User: How does a small helical binder grip a surface where hydrophobic patches lie between charged side chains? The target is a YlxR domain-containing protein from Pseudomonadota.

Target sequence: MKENNSNRTCLVTGEEKNKEELLRFTLTPDRQVIPDFKKKLPGKGFYITNSRAVLAQAVSKNVFKKFGKNTKVDPNLGETVENILKNRALDAINLAKKAGALITGFEKVRENLQKGRVAFIIEAADAGSDGNAKIRAAAGNTEILTLFEVEELDKALNRTNTVHAAVLKGGMAEMVRSQLRKWQNFNS

Starting 65-residue minibinder: MTPEEEVQAKLIRMFNRDIRLLARRYREVARRGGGASRADRLELILLASQMATYEEMIEVVKKGL

Co-folded model of the target and the binder:
């Protein structure tokens, strides 16, 4: 396990964490602090724990002054980051569907659960029907993530009435799970 | 080419096409005042983030589905 190369220190807490638990921030040419989701971009960056509360502390305590004088921080940075993380998670769902790694529809989801093909289930947060009980029974120990409403899932998937989606086992499942967890954990 | 490699190549081409469309929109917003307004700054950040998501997915596809 080569974990030390992936670790960075949170500018607010001083704790060392895996990069996946952190948010990276960088400075634009006009000295605006922005979140940075691009891989390996040149330039100075600072890391903040993936937490709304910790990011709010970074703003209120002016910790981004470490970028130097005249550094600009939008007071709504937390809302901006939340929206980006949510959109990245929904985009990951859409791309997994396009790649054939995510399936929808009650019967298809149940069939793939019974065949052991499902890495995890995405269940709509505003789903309160007996259909949930049937899917949960078929899922057994399969992880269920309840993060988005039907309308949000429908928009991401270009579908109607998406209550359940199954992310299939394979290379994309971890990427999708990571994006969903990052958004979920930001608000926890 | 195997059937899996054909699927991978098609996905990579599709994602790269989408990245090019996003990059064109990014340049349009940047040209029209590029961060002078809060709304334009937010759109640039969102577009950059979306392109990054596509790039991550391409790397996943390259490693095998």
């Amino acid at each position: 396990m080569k974990e030390n190369n992936s670790n960075r220190t949170c500018l607010v807490t001083g704790e060392e964490k895996n990069k996946e638990e952190l948010l990276r921030f960088t400075l634009t040419p006009d000295r605006q602090v922005i979140p940075d989701f691009k891989k390996k971009l040149p330039g100075k960056g600072f890391y903040i724990t993936n937490s709304r509360a910790v990011l709010a502390q970074a703003v209120s305590k002016n910790v981004f002054k470490k970028f130097g004088k005249n550094t600009k921080v939008d007071p709504n940075l937390g809302e901006t980051v939340e929206n980006i993380l949510k959109n990245r998670a929904l985009d990951a769902i859409n791309l997994a569907k396009k790649a054939g790694a995510l399936i929808t529809g009650f019967e298809k989801v149940r069939e793939n659960l019974q065949k052991g093909r499902v890495a995890f289930i995405i269940e709509a947060a505003d789903a309160g029907s007996d259909g949930n009980a049937k899917i949960r029974a078929a899922a057994g120990n399969t992880e269920i993530l309840t993060l988005f409403e039907v309308e949000e899932l429908d928009k991401a998937l270009n579908r109607t009435n998406t209550v359940h989606a199954a992310v299939l086992k394979g290379g994309m499942a971890e990427m999708v799970r990571s994006q969903l967890r990052k958004w979920q954990n930001f608000n926890s | 080419m195997t059937p899996e490699e054909e699927v991978q190549a098609k996905l990579i081409r599709m994602f790269n096409r989408d990245i090019r469309l996003l990059a064109r929109r990014y340049r349009e917003v940047a040209r029209r005042g590029g961060g002078a307004s809060r709304a334009d700054r937010l759109e640039l950040i969102l577009l950059a983030s979306q392109m990054a998501t596509y790039e991550e997915m391409i790397e996943v596809v390259k490693k095998g589905l």

Reply: It has to cover greasy surface while leaving charges partnered or in water. Here the target offers hydrophobic patches around Ile84 and around Leu95, Met172 and Met175, with Arg88 and Asp91 between them. The binder's second helix runs along this site, and its first helix reaches the Leu95 end. All structures and binding effects here are computed, so however plausible, they remain unmeasured.

User: Call the best design so far the parent. Are F15L and M57I worth making? Binder Phe15, in the first helix, rests on target Leu95, while Met57, in the second, contacts target Leu95, Met172 and Met175.

Reply: Probably not; binding is predicted to fall sharply, and no reliable pose emerges. A shorter side chain at 15 and a branched one at 57 may fill this patch poorly, though either could be responsible.

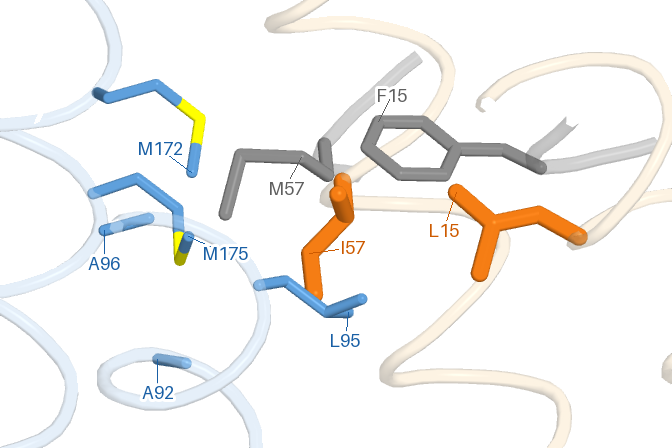
Close-up of F15L and M57I near target Leu95, Met172 and Met175, with old side chains gray, new ones orange and target residues blue. These views use one predicted model apiece and draw its polar contacts as dashes; only those that persist from model to model count as bonds in the text.

User: Rank R38S with S49D against the parent. Binder Arg38 forms a salt bridge with target Asp74, and Ser49 hydrogen-bonds through its backbone to target Arg88.

Reply: The parent is predicted to bind far more strongly. The variant's placement is uncertain, but serine cannot keep the salt bridge, and aspartate may be costly to bury.

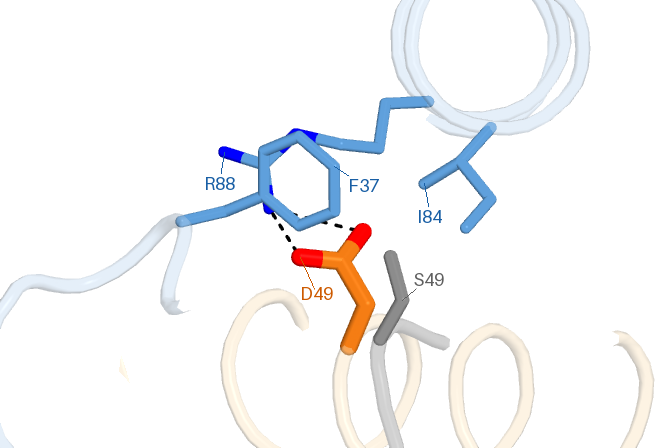
Close-up of S49D with target Phe37, Ile84 and Arg88.

User: What's the outcome of R41E with A48V? Binder Arg41 lies against target Gln32; Ala48 has no lasting contact.

Reply: A predicted reduction. Neither new residue holds a contact, and binder Ile45 leaves target Ile34 and Pro35. Contacts gained farther along the helix, including binder Glu55 with target Lys38, apparently do not compensate.

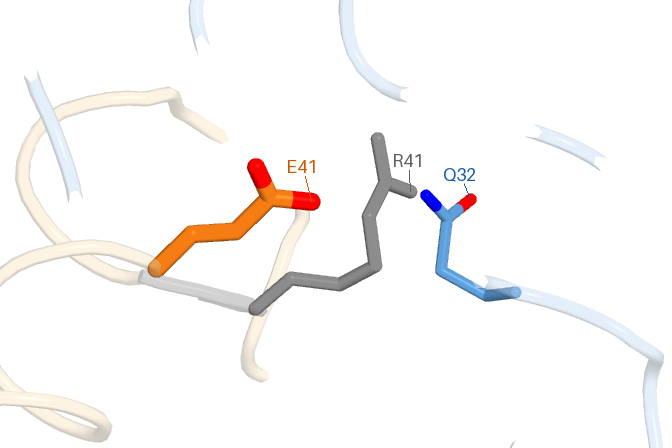
Close-up of R41E with target Gln32.

User: Determine whether predicted binding rises after F15G and L65Q. Binder Phe15 covers target Leu95, and the terminal Leu65 touches target Met172.

Reply: No, it falls steeply in the prediction, with no dependable pose. Both substitutions remove hydrophobic cover, and glycine may also loosen the first helix.

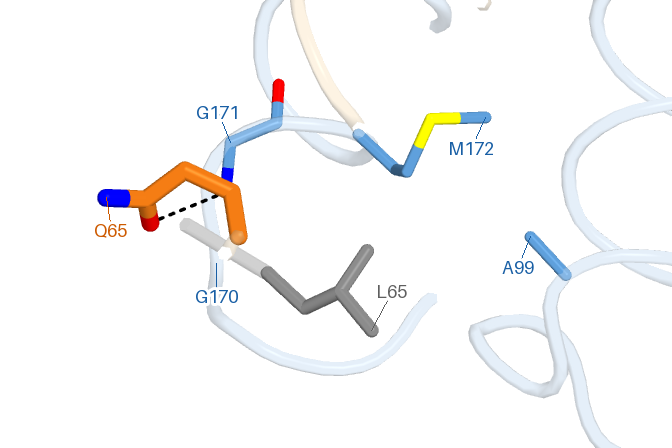
Close-up of L65Q with target Ala99, Gly171 and Met172.

User: Is F15Y with E56I worthwhile? Besides the Phe15 contact with target Leu95, this involves binder Glu56, which pairs with target Arg88, hydrogen-bonds to Gln179 and touches Lys39.

Reply: Probably not; weaker binding is expected. Tyr15 keeps the contact with target Leu95 and adds a hydrogen bond to its backbone. Ile56 packs against target Met175 but gives up the polar interactions, which seems the likelier cost.

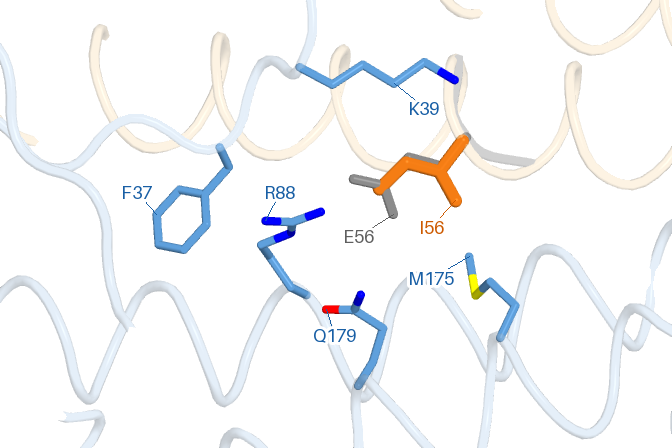
Close-up of E56I with target Lys39, Arg88, Met175 and Gln179.

User: Which is predicted to bind more strongly, the parent or A48E with M57N? Binder Ala48 has no steady partner, while Met57 sits among target Leu95, Met172 and Met175.

Reply: The parent, by a wide predicted margin; the variant finds no convincing pose. Asparagine is short and polar for that greasy patch, although the added glutamate could also contribute.

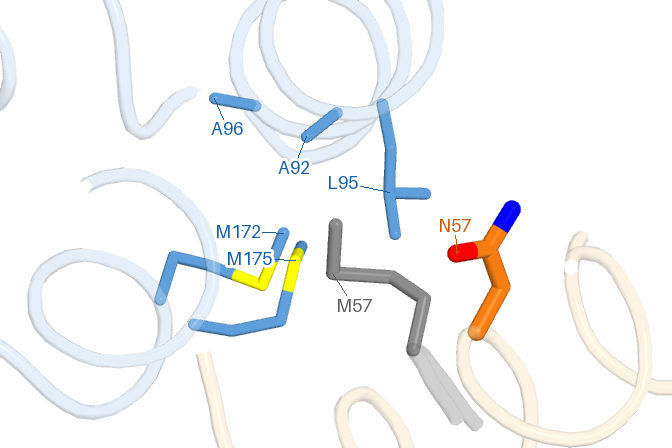
Close-up of M57N with target Leu95, Met172 and Met175.

User: What comes of L46I with E56S? Binder Leu46 packs against target Ile84, and Glu56 engages target Arg88, Gln179 and Lys39.

Reply: A large predicted reduction. Ile46 only grazes target Ile84, and Ser56 just brushes target Lys38 and Met175. Both replacements of Glu56 accompany losses, suggesting that its charge and reach matter, though neither comes alone.

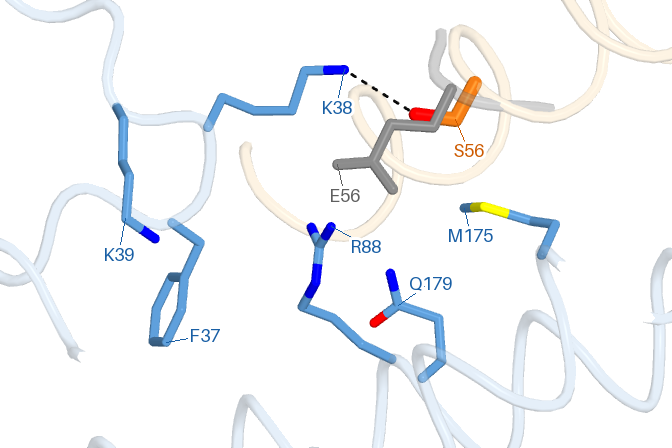
Close-up of E56S with target Lys38, Arg88, Met175 and Gln179.

User: Is binding expected to rise with F15W and I45L? Binder Phe15 touches target Leu95, and Ile45 lies on target Ile34, Pro35 and Ile84.

Reply: Yes, it is predicted to rise, and this design becomes the parent. Trp15 spans target Leu95, Ala99 and Met172, while Leu45 keeps the same partners. Binder Leu46, Ser49 and Thr53 gain packing on target Asn87, Arg88 and Asp91, respectively. The larger ring plausibly covers more hydrophobic surface, but leucine may share the credit.

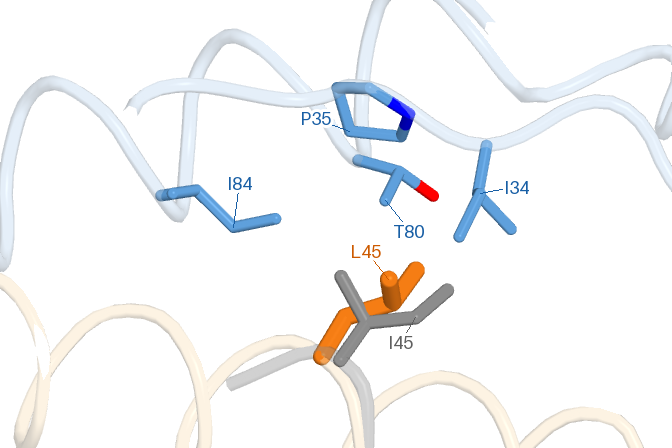
Close-up of I45L with target Ile34, Pro35, Thr80 and Ile84.

User: Is R38L with T53D worth trying? In this parent, binder Arg38 pairs with target Asp74 and Glu79 and touches Asn76; Thr53 rests against target Asp91.

Reply: Probably not; a severe drop is predicted, without a trustworthy pose. Leucine cannot form those salt bridges, and Asp53 would likely be repelled by target Asp91.

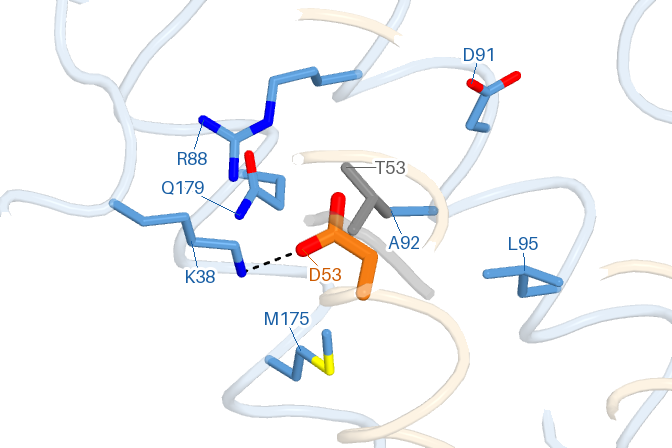
Close-up of T53D with target Arg88, Asp91 and Leu95.

User: Rank L45I with S49D against the parent. Binder Leu45 covers target Ile34, Pro35 and Ile84, while Ser49 packs and hydrogen-bonds with target Arg88.

Reply: The parent appears much stronger in the prediction. Ile45 touches target Thr80 and Ile84 but loses Ile34 and Pro35. Asp49 forms a salt bridge with target Arg88, yet also lies against Ile84, and several other contacts disappear. Stripping water from that carboxylate may cost more than the pairing returns.

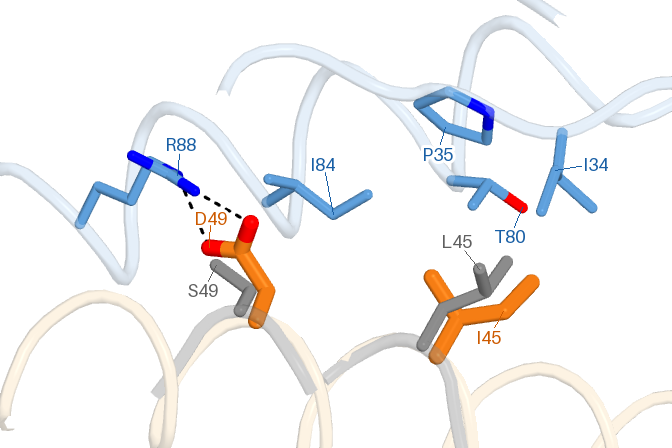
Close-up of L45I and S49D with target Ile34, Pro35, Ile84 and Arg88.

User: What's the outcome of S49A with Q50K? Binder Ser49 hydrogen-bonds to target Arg88, and Gln50 scarcely reaches target Asp91.

Reply: A predicted improvement, so both substitutions join the parent. Ala49 still packs against target Arg88, Lys50 forms a salt bridge with target Asp91, and binder Leu46 gains target Asn83. The new charge pair and alanine's preference for helices could both help.

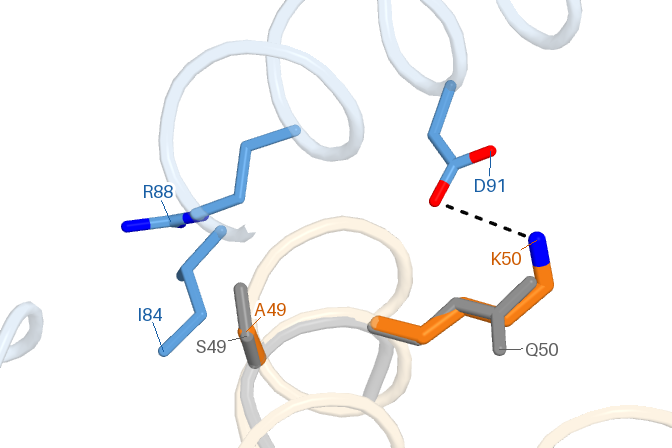
Close-up of S49A and Q50K with target Ile84, Arg88 and Asp91.

User: Determine whether V7A with A52L raises computed binding. Binder Val7, in the first helix, has no regular contact; Ala52 touches target Lys38.

Reply: No, predicted binding stays flat, so the parent stands. Ala7 makes no contact either. Leu52 reaches target Phe37, Lys38 and Arg88, but the extra packing brings no evident benefit.

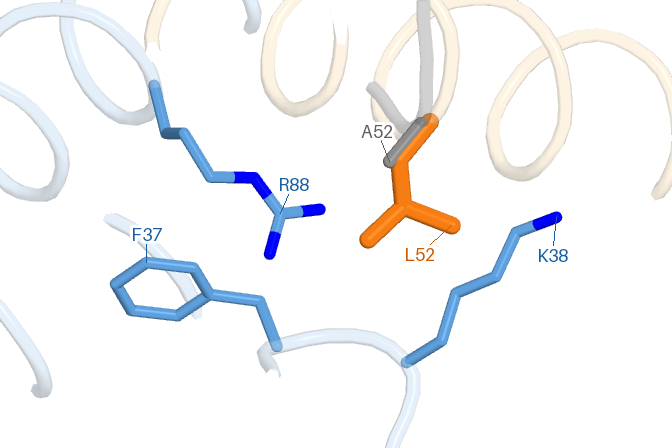
Close-up of A52L with target Phe37, Lys38 and Arg88.

User: Is A52L worth combining with L46M? Binder Ala52 meets target Lys38, and Leu46 sits on target Asn83 and Ile84.

Reply: Not for binding; no change is expected. Leu52 makes the same added contacts, Met46 keeps target Ile84 while trading Asn83 for Asn87, and binder Met57 loses target Ala92. Flexible methionine seems an adequate stand-in for leucine.

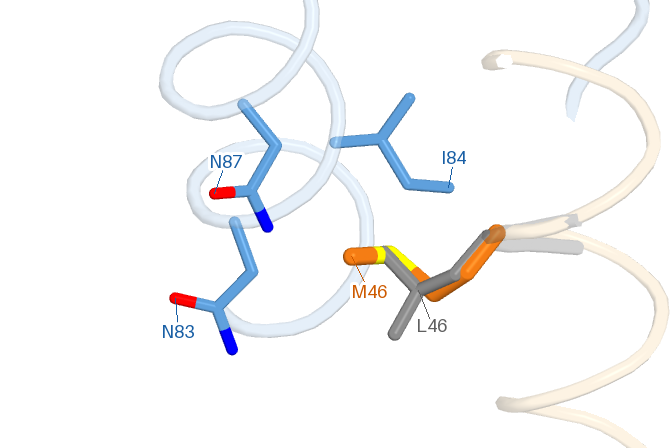
Close-up of L46M with target Asn83, Ile84 and Asn87.

User: Which is modelled as stronger, the parent or S37T with A52L? Binder Ser37 is in a loop without steady target contact, and Ala52 borders target Lys38.

Reply: Neither; their predictions look equivalent. Thr37 stays unengaged, and Leu52 again lies against target Phe37, Lys38 and Arg88.

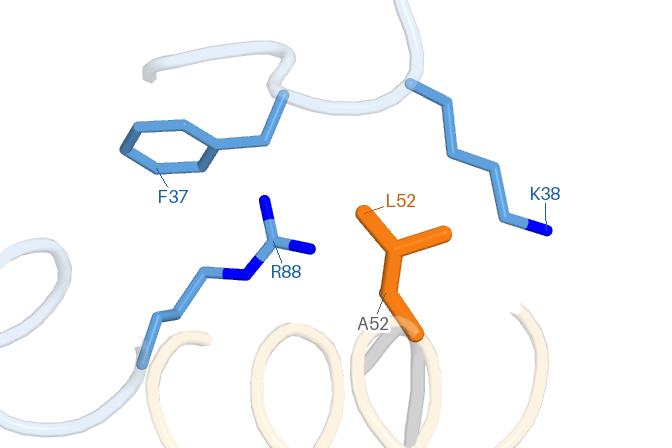
Close-up of A52L beside target Phe37, Lys38 and Arg88.

User: What about E6R with A52L? Binder Glu6, in the first helix, has no target partner, while Ala52 has Lys38.

Reply: No meaningful shift is predicted. Arg6 finds no partner, which probably explains why the charge reversal is tolerated. Leu52 packs as before; binder Thr53 gains target Ala92, and Leu46 loses target Asn83.

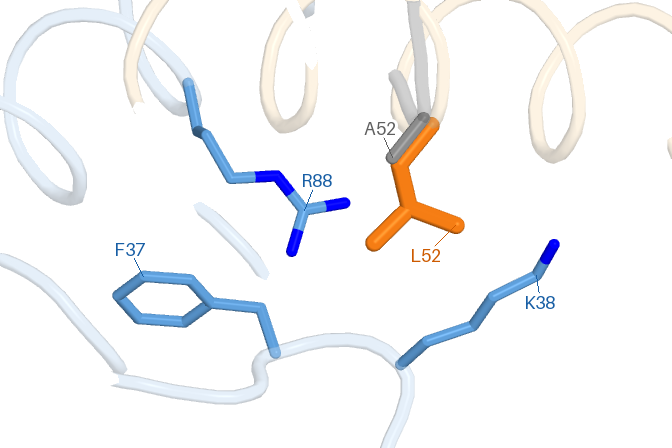
Close-up of A52L and nearby target Phe37, Lys38 and Arg88.

User: Does predicted binding rise after L46W and A49K? Binder Leu46 contacts target Asn83 and Ile84, and Ala49 contacts target Arg88.

Reply: No, the predicted fall is large. The binder adopts a different pose in which neither new residue holds a contact. Tryptophan may be too bulky here, and lysine would bring both length and a like charge to target Arg88.

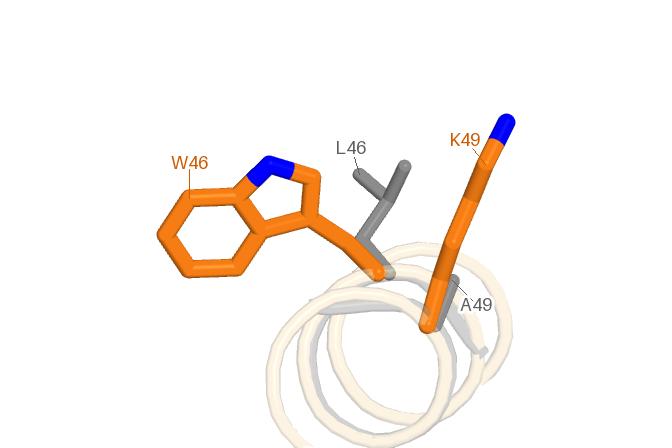
Close-up of L46W and A49K, with the parent superimposed on the variant's pose.

User: Is A52L with V61L worth it? Binder Ala52 touches target Lys38, and Val61, near the second helix's end, skims target Met172.

Reply: Not for binding, which is expected to hold steady. Leu61 packs against target Met172, and Leu52 repeats its contacts. Why this extra packing gains nothing is unclear.

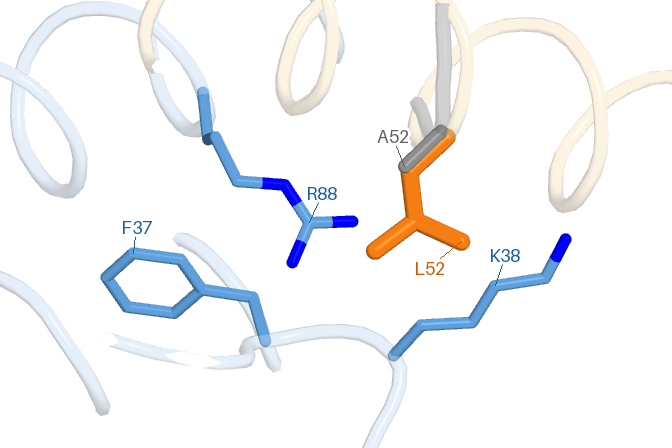
Close-up of A52L among target Phe37, Lys38 and Arg88.

User: Rank V61L with K63E against the parent. Binder Val61 lightly touches target Met172, and Lys63 has no persistent contact.

Reply: They look equivalent in the prediction. Leu61 again settles on target Met172 and Glu63 stays unpaired, suggesting that this end of the helix is tolerant.

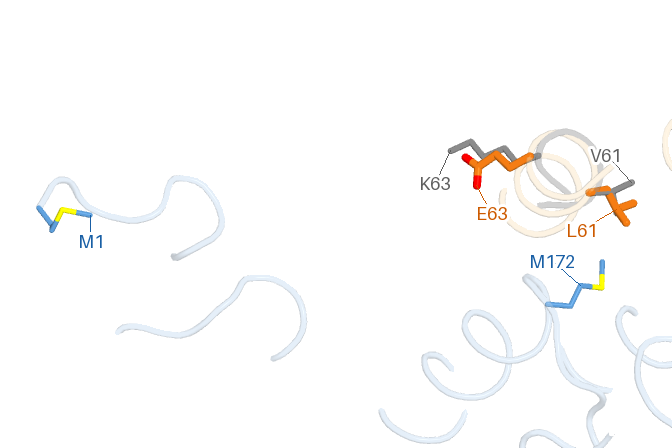
Close-up of V61L and K63E with target Met1 and Met172.

User: Which design is best overall, and what does this target want?

Reply: The best carries F15W, I45L, S49A and Q50K, and is predicted to bind far better than the start, with a confidently modelled interface.

Final sequence: MTPEEEVQAKLIRMWNRDIRLLARRYREVARRGGGASRADRLELLLLAAKMATYEEMIEVVKKGL

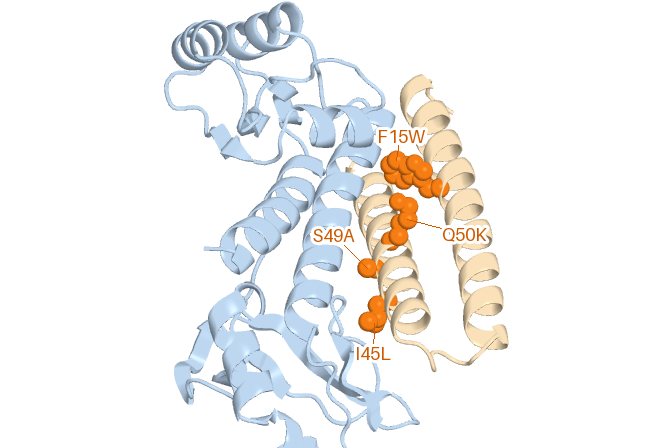
The whole final complex, with the target pale blue, the binder pale orange and side chains that differ from the start as orange spheres.

The predictions favor hydrophobic cover on both patches. At one, binder Trp15 supplies a large ring over target Leu95, Ala99 and Met172, beside a long, flexible Met57 that also reaches target Met175. At the other, binder Leu45 covers target Ile34, Pro35 and Ile84, with leucine or methionine at 46.

They also favor matched charges: binder Arg38 with target Asp74, binder Lys50 with target Asp91, and binder Glu56 with target Arg88. Between the patches, small neutral residues such as binder Ala49 and Thr53 appear to fit best.

They disfavor designs with a charge at binder position 49, an acid at 53, tryptophan at 46, less hydrophobic cover at 15 or 57, or broken salt bridges at 38 or 56. Leucine at 52 or 61 adds contacts without a predicted gain. Because the substitutions come in pairs, each single-position preference remains an inference.